The target was a bacterial Uma2 family endonuclease. Its site combined a helical face with neighbouring strands and loops, mixing aromatic and aliphatic side chains with charged ones.

Target sequence: MNAPAVSIMPEYVIMGGMAKMGEPARVLDERFTYRDYLTWPDDERWELIDGVAYEMSPSPSWKHQGLLLELGHQLKNHLEGKPCRVFIAPLDVLLFAPDQGSDAKDEDIDTVVQPDALVICDKGKLGKREIRGAPDIAVEILSPYSWARDTRIKLAAYEKRGVKEYWIVDPGNRVVNIFKRPDAKGFGPAESVVLDADGVTGSFSSAVLPDFQLDFRALFAAAEL

Starting design, a 63-residue helical minibinder: MRREDMREIRRILIQNLKDPEEVIKILERALEDGGYTEEEREELEDLYEYFKQVYQEYRRRRR

Predicted starting complex, target first:
């Protein structure tokens, strides 16, 4: 069934997202808000970025799940006894425009994301069910389904909306990329760590978690048999 | 020039995402090379058009 159970969703979202599994909705000049997002069927998962709806994959691969679980485990171990928290998707995160405050109304919020993992150090951003404001770290694990969104659209959105660090984990190439802010203006170039047959090459350090050391072998082993 | 694997192109692009001029060069070289599927070429062309816009916008704001 390509149509929703009720006719409350706009037809253009149905045609774009439902007919092509894994592709974002492609409706020109149509913009959505968090208020709209909250009316969509519960059995459909979407991200909203700058007002554009992107359909999420219905189920991640076991490799994605294994890698995410290992990353979450390492982060949670590091965060024991510390004020920051790690969460994993699905979890709605509302990102405010630069000219908005945390009291922005649902009809004025145009960006709702679900990072694969996130670290949040400001508990004041915890809403009733959602995160209201930029996490300190957002993490995306690349897949063919999400590559373009993660590298173009989300990079720009996270940078513009105050995310401090953006980590892109590339299981296919066994690379972890980190975008940090060398100053208050924006992200600098990615710092990359590659795991290959000879070991770990490159450098990885987090300004948000300065003592965190990622075990790259354990991380990428979790995506393999 | 030999075609690079699309996976390798994506890896190199991520490392250079904050340097739109370098991204454009990488994409131009890839588009000049053969050996990509129609779907892969469409991806490269979409990325190329996107980063050309990013670069033009960046230059405009810095003037």
């Amino acid at each position: 069934m390509n149509a929703p159970a009720v006719s409350i969703m706009p037809e253009y979202v149905i045609m774009g997202g439902m007919a092509k599994m894994g592709e974002p909705a492609r409706v020109l000049d149509e913009r959505f808000t968090y208020r709209d997002y909250l009316t969509w069927p519960d059995d459909e998962r979407w991200e909203l970025i700058d007002g554009v709806a992107y359909e999420m994959s219905p189920s991640p691969s076991w490799k994605h799940q294994g890698l995410l679980l290992e990353l979450g485990h390492q982060l949670k171990n590091h965060l024991e006894g510390k004020p920051c928290r790690v969460f994993i998707a699905p979890l709605d995160v509302l990102l405010f425009a630069p000219d908005q405050g945390s009291d922005a109304k649902d009809e004025d919020i145009d960006t709702v994301v679900q990072p694969d993992a996130l670290v949040i150090c400001d508990k004041g951003k915890l809403g009733k069910r959602e995160i209201r404001g930029a996490p300190d770290i957002a993490v995306e694990i690349l897949s063919p389904y999400s590559w373009a969104r993660d590298t173009r659209i989300k990079l720009a959105a996270y940078e513009k909306r105050g995310v401090k660090e953006y980590w892109i984990v590339d299981p296919g190439n066994r690379v972890v990329n980190i975008f940090k802010r060398p100053d208050a203006k924006g992200f600098g170039p990615a710092e990359s760590v590659v795991l290959d047959a000879d070991g770990v090459t490159g450098s990885f350090s987090s300004a948000v978690l300065p003592d965190f050391q990622l075990d790259f072998r354990a991380l990428f082993a979790a995506a393999e048999l | 020039m030999r075609r690079e694997d699309m996976r390798e192109i994506r890896r190199i692009l991520i490392q250079n995402l904050k340097d739109p001029e370098e991204v454009i060069k990488i994409l131009e070289r890839a588009l000049e090379d053969g050996g990509y599927t129609e779907e892969e070429r469409e991806e490269l062309e979409d990325l190329y058009e996107y980063f050309k816009q990013v670069y033009q916008e960046y230059r405009r704001r810095r003037r």

All structures and effects on binding described here were computational predictions, with nothing measured.

The first variant, L17I+K18L, altered the loop after binder helix 1. L17 had rested on target T151, L155 and F179, while K18 paired with target E159 and lay along F179 and F187 to P189. The mutations appeared to hurt predicted binding, and the binder could not be placed reliably. Losing the salt bridge was a plausible cause, though the branched isoleucine may have contributed.

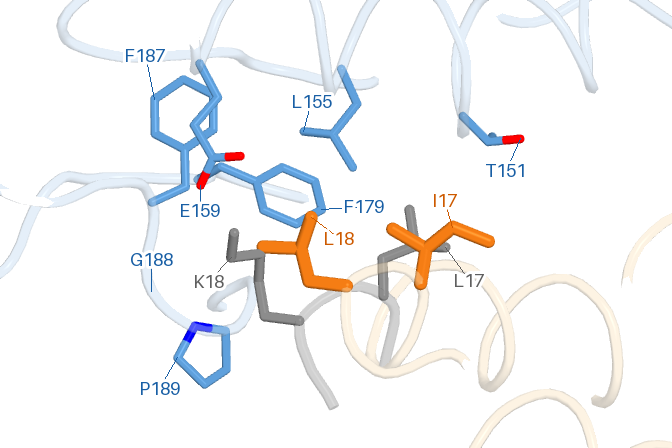
L17I+K18L, with old side chains gray, new ones orange, and target residues, including L155, E159 and F179, blue. In every panel, a dashed line is a polar contact in that particular model; a bond that most other predictions lack is treated as absent in the text.

Next came R7T+L17Y+D46Q, again on the starting design. Besides replacing L17, it removed binder R7, which touched target G172 and N173, and binder D46, which grazed target R152. Predicted affinity was compromised, and no clear binding mode emerged. Tyrosine may have fitted the leucine's space poorly, but the effects could not be separated.

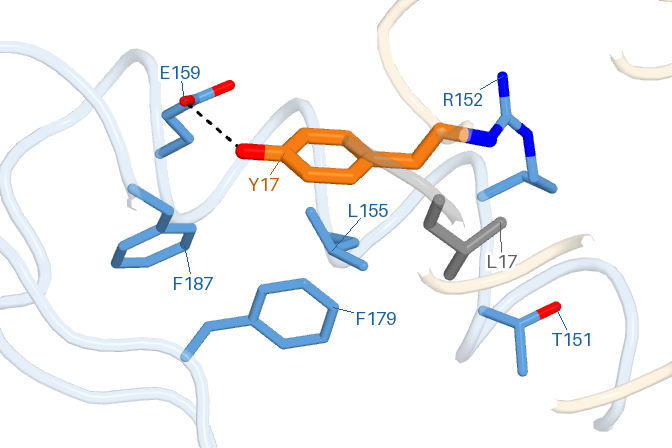
L17Y near target T151, R152, L155 and F179.

I14L+L47D changed two hydrophobic contacts. I14, in helix 1, had sat among target W147, T151, I168, N177 and F179, and L47, in helix 3, against W147 and R152. The computed outcome was positive for binding, making this the current lead. The binder shifted: L14 touched T151, D47 hydrogen-bonded to the target's R149 backbone, and binder R10 reached the S143 backbone. New polar contacts may have outweighed the lost packing, though neither mutation was tested alone.

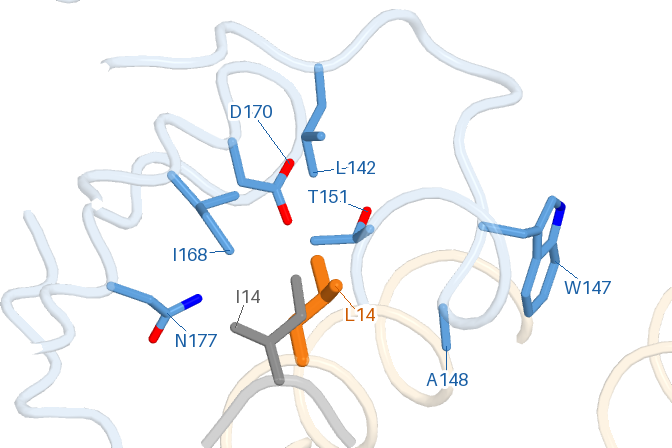
I14L among target W147, T151, I168 and N177.

L17R replaced a leucine that now lay against target A148, T151, R152 and F179. The model suggested much looser binding than for the current lead and gave no dependable placement. In this particular pose, arginine may have brought its charge too close to R152.

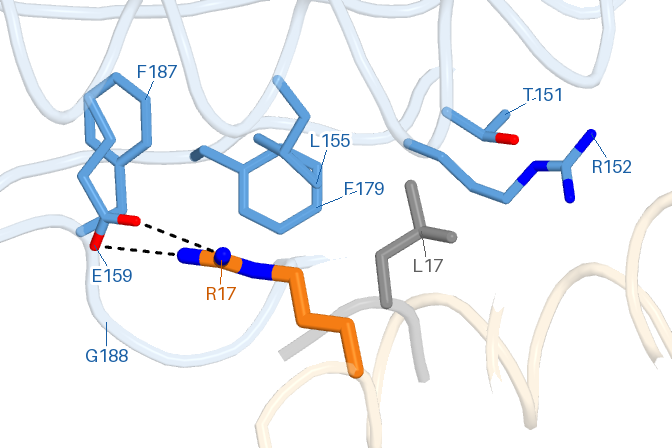
L17R with target T151, R152, E159 and F179.

In R10L+E43V, the outgoing arginine had formed a salt bridge with target D170 and hydrogen bonds to the backbone of S143, P144 and S146; binder E43 had leaned on target W147. The pair was predicted to hinder binding severely, leaving the complex uncertain. Leucine could supply none of those polar interactions, a likely cost, although E43V may have shared the blame.

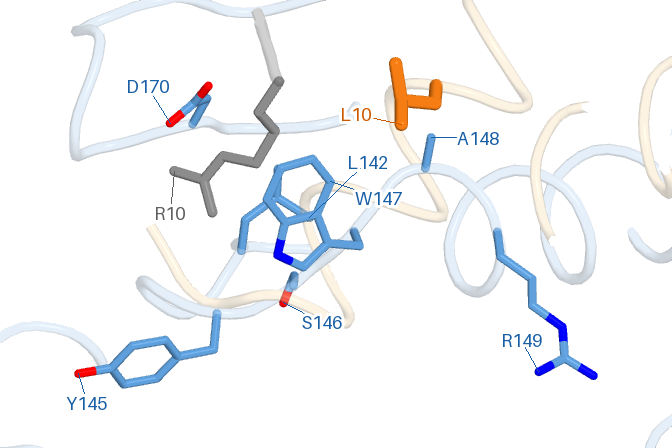
R10L overlaid on the current lead's pose, near target S146, W147 and D170.

L17P+K18E+L44M returned to the binder's loop. The L17 backbone had hydrogen-bonded to target R152, K18 had engaged target L155, E159, F179 and F187, and L44, in helix 3, had no regular partner. Introducing these mutations sharply decreased predicted affinity, with no convincing docked arrangement. Glutamate probably repelled E159, and proline could have distorted the loop.

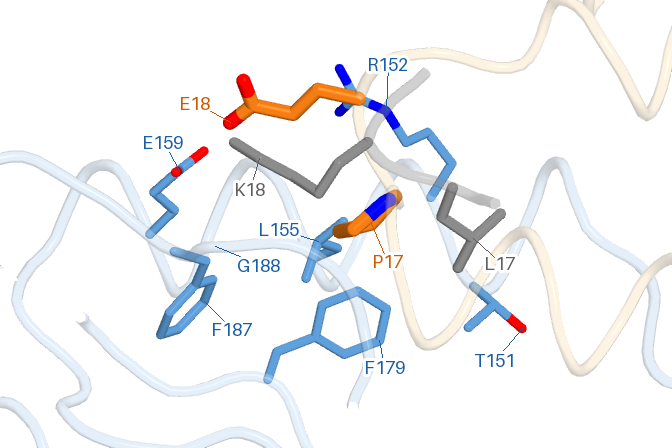
L17P+K18E overlaid on the current lead's pose, near target R152, E159 and F187.

K18Y changed only that lysine, with its salt bridge to target E159 and hydrogen bond to the F187 backbone. It seemed to hurt modelled binding badly, and the binder's position became unclear. Aromatic bulk apparently could not substitute for a flexible, positively charged side chain, even beside the target's phenylalanines.

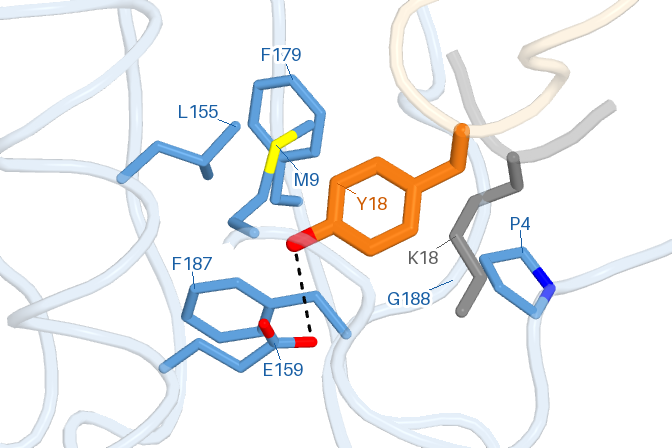
K18Y beside target L155, E159, F179 and F187.

R11I+L13I+E32A followed. Binder R11 had touched target N173 and V175, L13 had touched target A148, and E32, in helix 2, made no consistent contact. Predicted affinity improved greatly, and this became the current lead. In a shifted pose, I11 met target V175 and S192, I13 met target W147, and binder R7 stretched over V175 and V194 to pair with target D196. The isoleucines plausibly seated helix 1 better on these hydrophobic surfaces, but no single mutation could be credited.

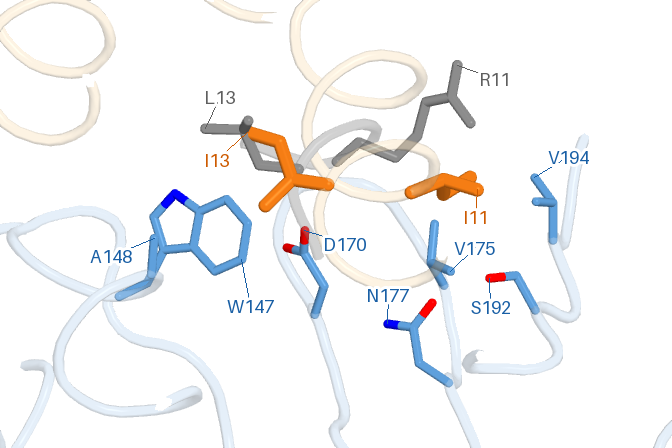
R11I+L13I with target W147, A148, V175 and S192.

R7L then replaced the arginine spanning target N173, V175, V194 and D196. Against the current lead, the computed effect on binding was negative. Leucine still touched N173 and V175 but lost V194 and the salt bridge, suggesting that reach and charge mattered here.

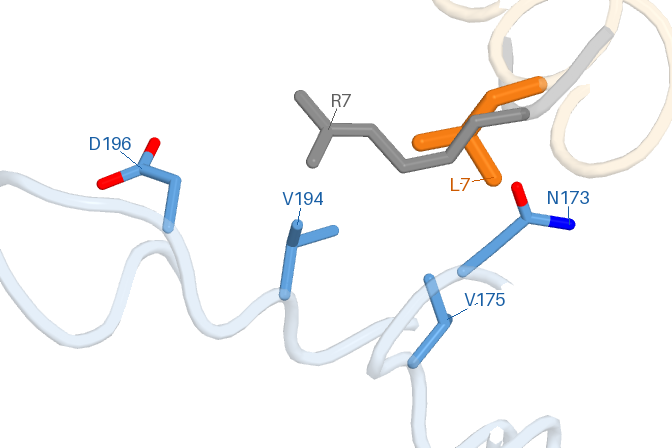
R7L beside target N173, V175, V194 and D196.

E4L+E38D changed residues in binder helices 1 and 3 that had no persistent contact with the target. The modelled complex suggested essentially unchanged binding, and the mutations were not kept. Neither new side chain engaged the target, which probably explained the indifference.

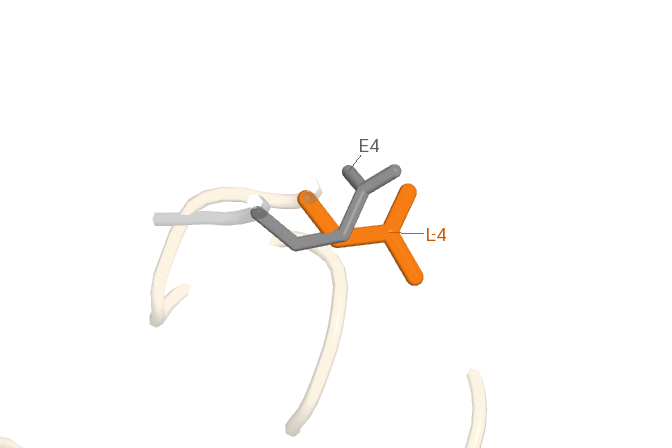
E4L, with no target residue near enough to draw.

Q15M replaced a helix 1 glutamine that only brushed target P189 and A190. For this binder, it was predicted to hinder binding. Methionine found target S192, but the pose moved and binder R7 lost target V175, V194 and D196. The added packing, including new contacts from binder I11 and L14, apparently did not repay that loss.

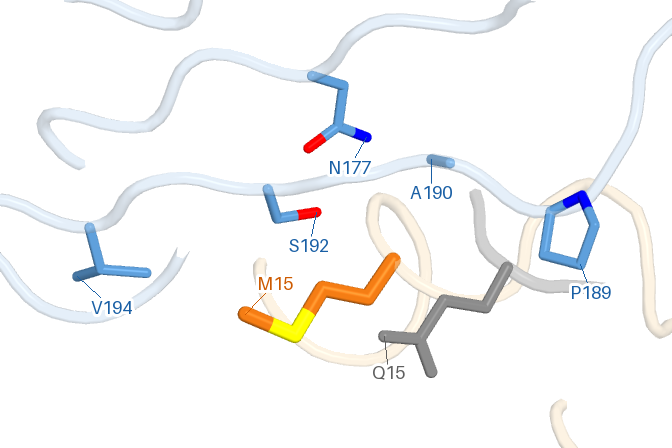
Q15M near target P189, A190 and S192.

I13R+L17E+K18T altered the end of helix 1 and the loop. I13 had rested on target W147, L17 on target T151, R152 and L155, and K18 had engaged target L155, E159 and F187. The mutations greatly decreased computed affinity, and no trustworthy pose remained. Removing the lysine while adding an acid near E159 was probably unfavourable, and arginine may have disturbed the packing on W147.

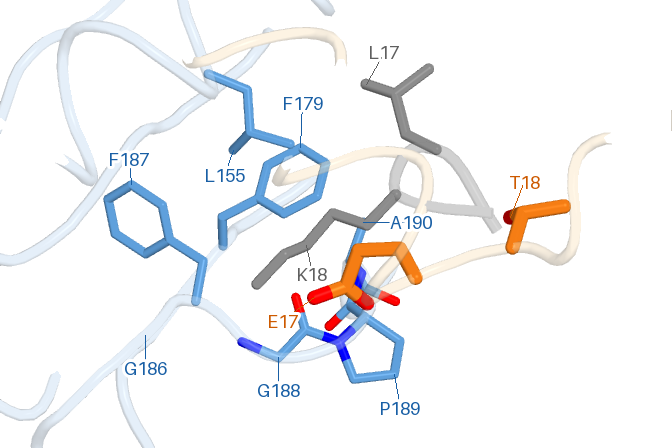
L17E+K18T overlaid on the current lead's pose, near target L155, F179 and F187.

R7G removed the side chain that crossed target N173, V175 and V194 to reach D196. It appeared to hurt predicted binding. Glycine kept only a glancing contact with N173. As with leucine, the missing salt bridge was a likely cause, and glycine may also have destabilised the helix.

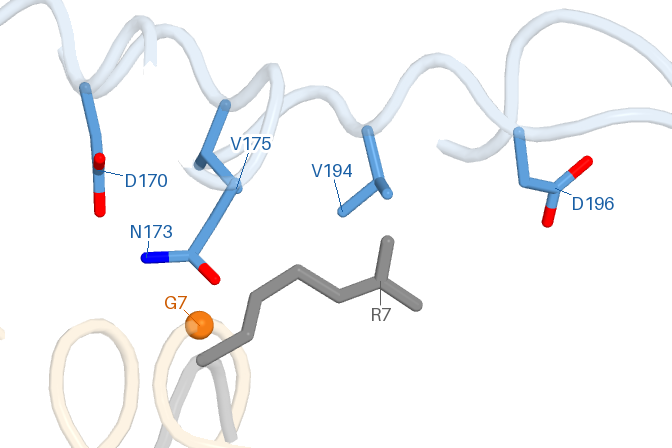
R7G with target N173, V175, V194 and D196.

E39H+F51M changed binder helix 3, where E39 had no stable partner and F51 touched target A148 and R152. Predicted affinity was about unaltered, so the current lead stayed. H39 skimmed target P144, M51 made no lasting contact, and the pose shifted, with binder L14 gaining a backbone hydrogen bond to target A190. Such gains may have offset the losses.

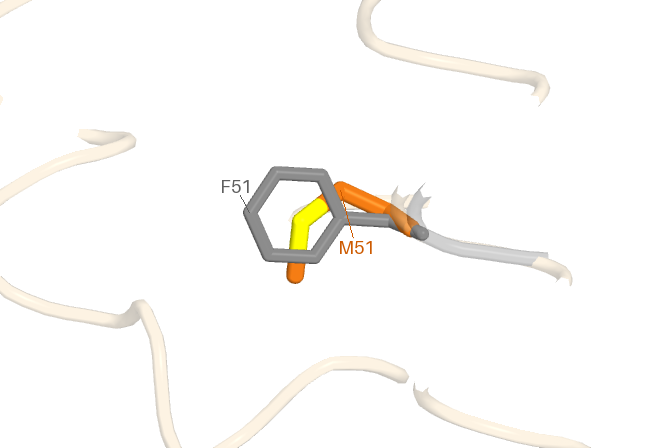
F51M with the earlier binder overlaid on the new pose and no target residue near enough to draw.

R10F replaced the helix 1 arginine that lay against target W147 and paired with target D170. Relative to the current lead, the computed outcome was strongly negative for binding, and the binder had no well-defined position. An aromatic ring near the tryptophan apparently could not make up for the lost salt bridge, consistent with the earlier variant that placed leucine here.

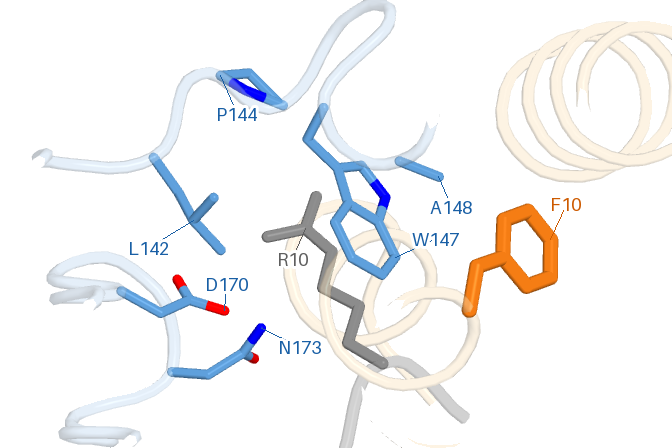
R10F overlaid on the current lead's pose, near target L142, W147 and D170.

L17R was then made on the current lead, where the leucine touched target T151, R152 and L155. The modelled complex suggested tighter binding, and the mutation was kept. R17 lay along target L155 and F179 and formed a salt bridge with E159. As the binder shifted, its D46 paired with target R152 and its L14 backbone bonded to that of target A190. The same mutation had been strongly unfavourable before R11I+L13I+E32A, so the reseated helix probably let arginine point away from R152 and towards E159.

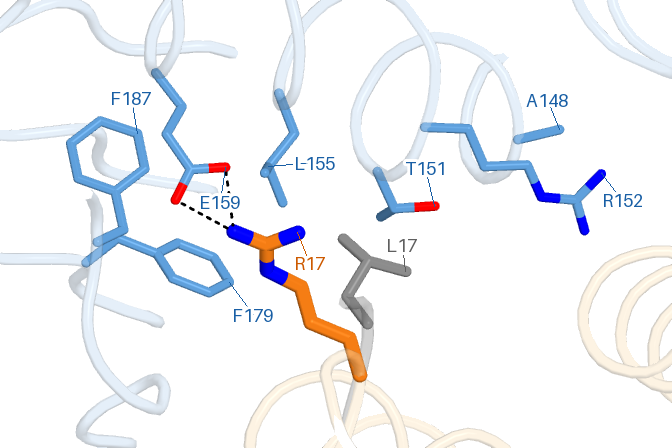
L17R with target R152, L155, E159 and F179.

That variant was the best overall. It carried R11I+L13I+I14L+L17R+E32A+L47D and was predicted to bind far better than the starting design, through a confidently modelled interface.

Final design: MRREDMREIRIIILQNRKDPEEVIKILERALADGGYTEEEREELEDDYEYFKQVYQEYRRRRR

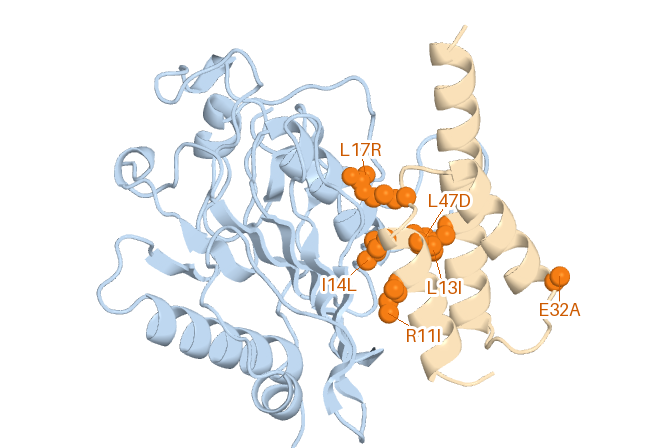
The whole final complex, with the target pale blue, the binder pale orange, and side chains that differ from the start as orange spheres.

The predictions favoured a binder whose helix 1 laid aliphatic side chains on the target, with positive charges on either side. Binder I11 covered target V175 and S192, binder I13 met target W147, and binder L14 sat among target W147, T151, N177 and F179. Around them, long basic side chains reached the target's acids: R7 to D196, R10 to D170, and both R17 and K18, from the loop, to E159. Helix 3 supplied the opposite charge, with binder D46 and D47 pairing with target R152, while binder E43 and Y50 leaned on target W147 and R152, respectively.

The predictions disfavoured giving up the positive charge at binder positions 7, 10 or 18, even for a large hydrophobic side chain. Variants with an acid in the loop facing target E159 also fared poorly, as did methionine at position 15. Position 17 depended on its surroundings: leucine served early on, and arginine was favoured only once the binder had shifted on the target.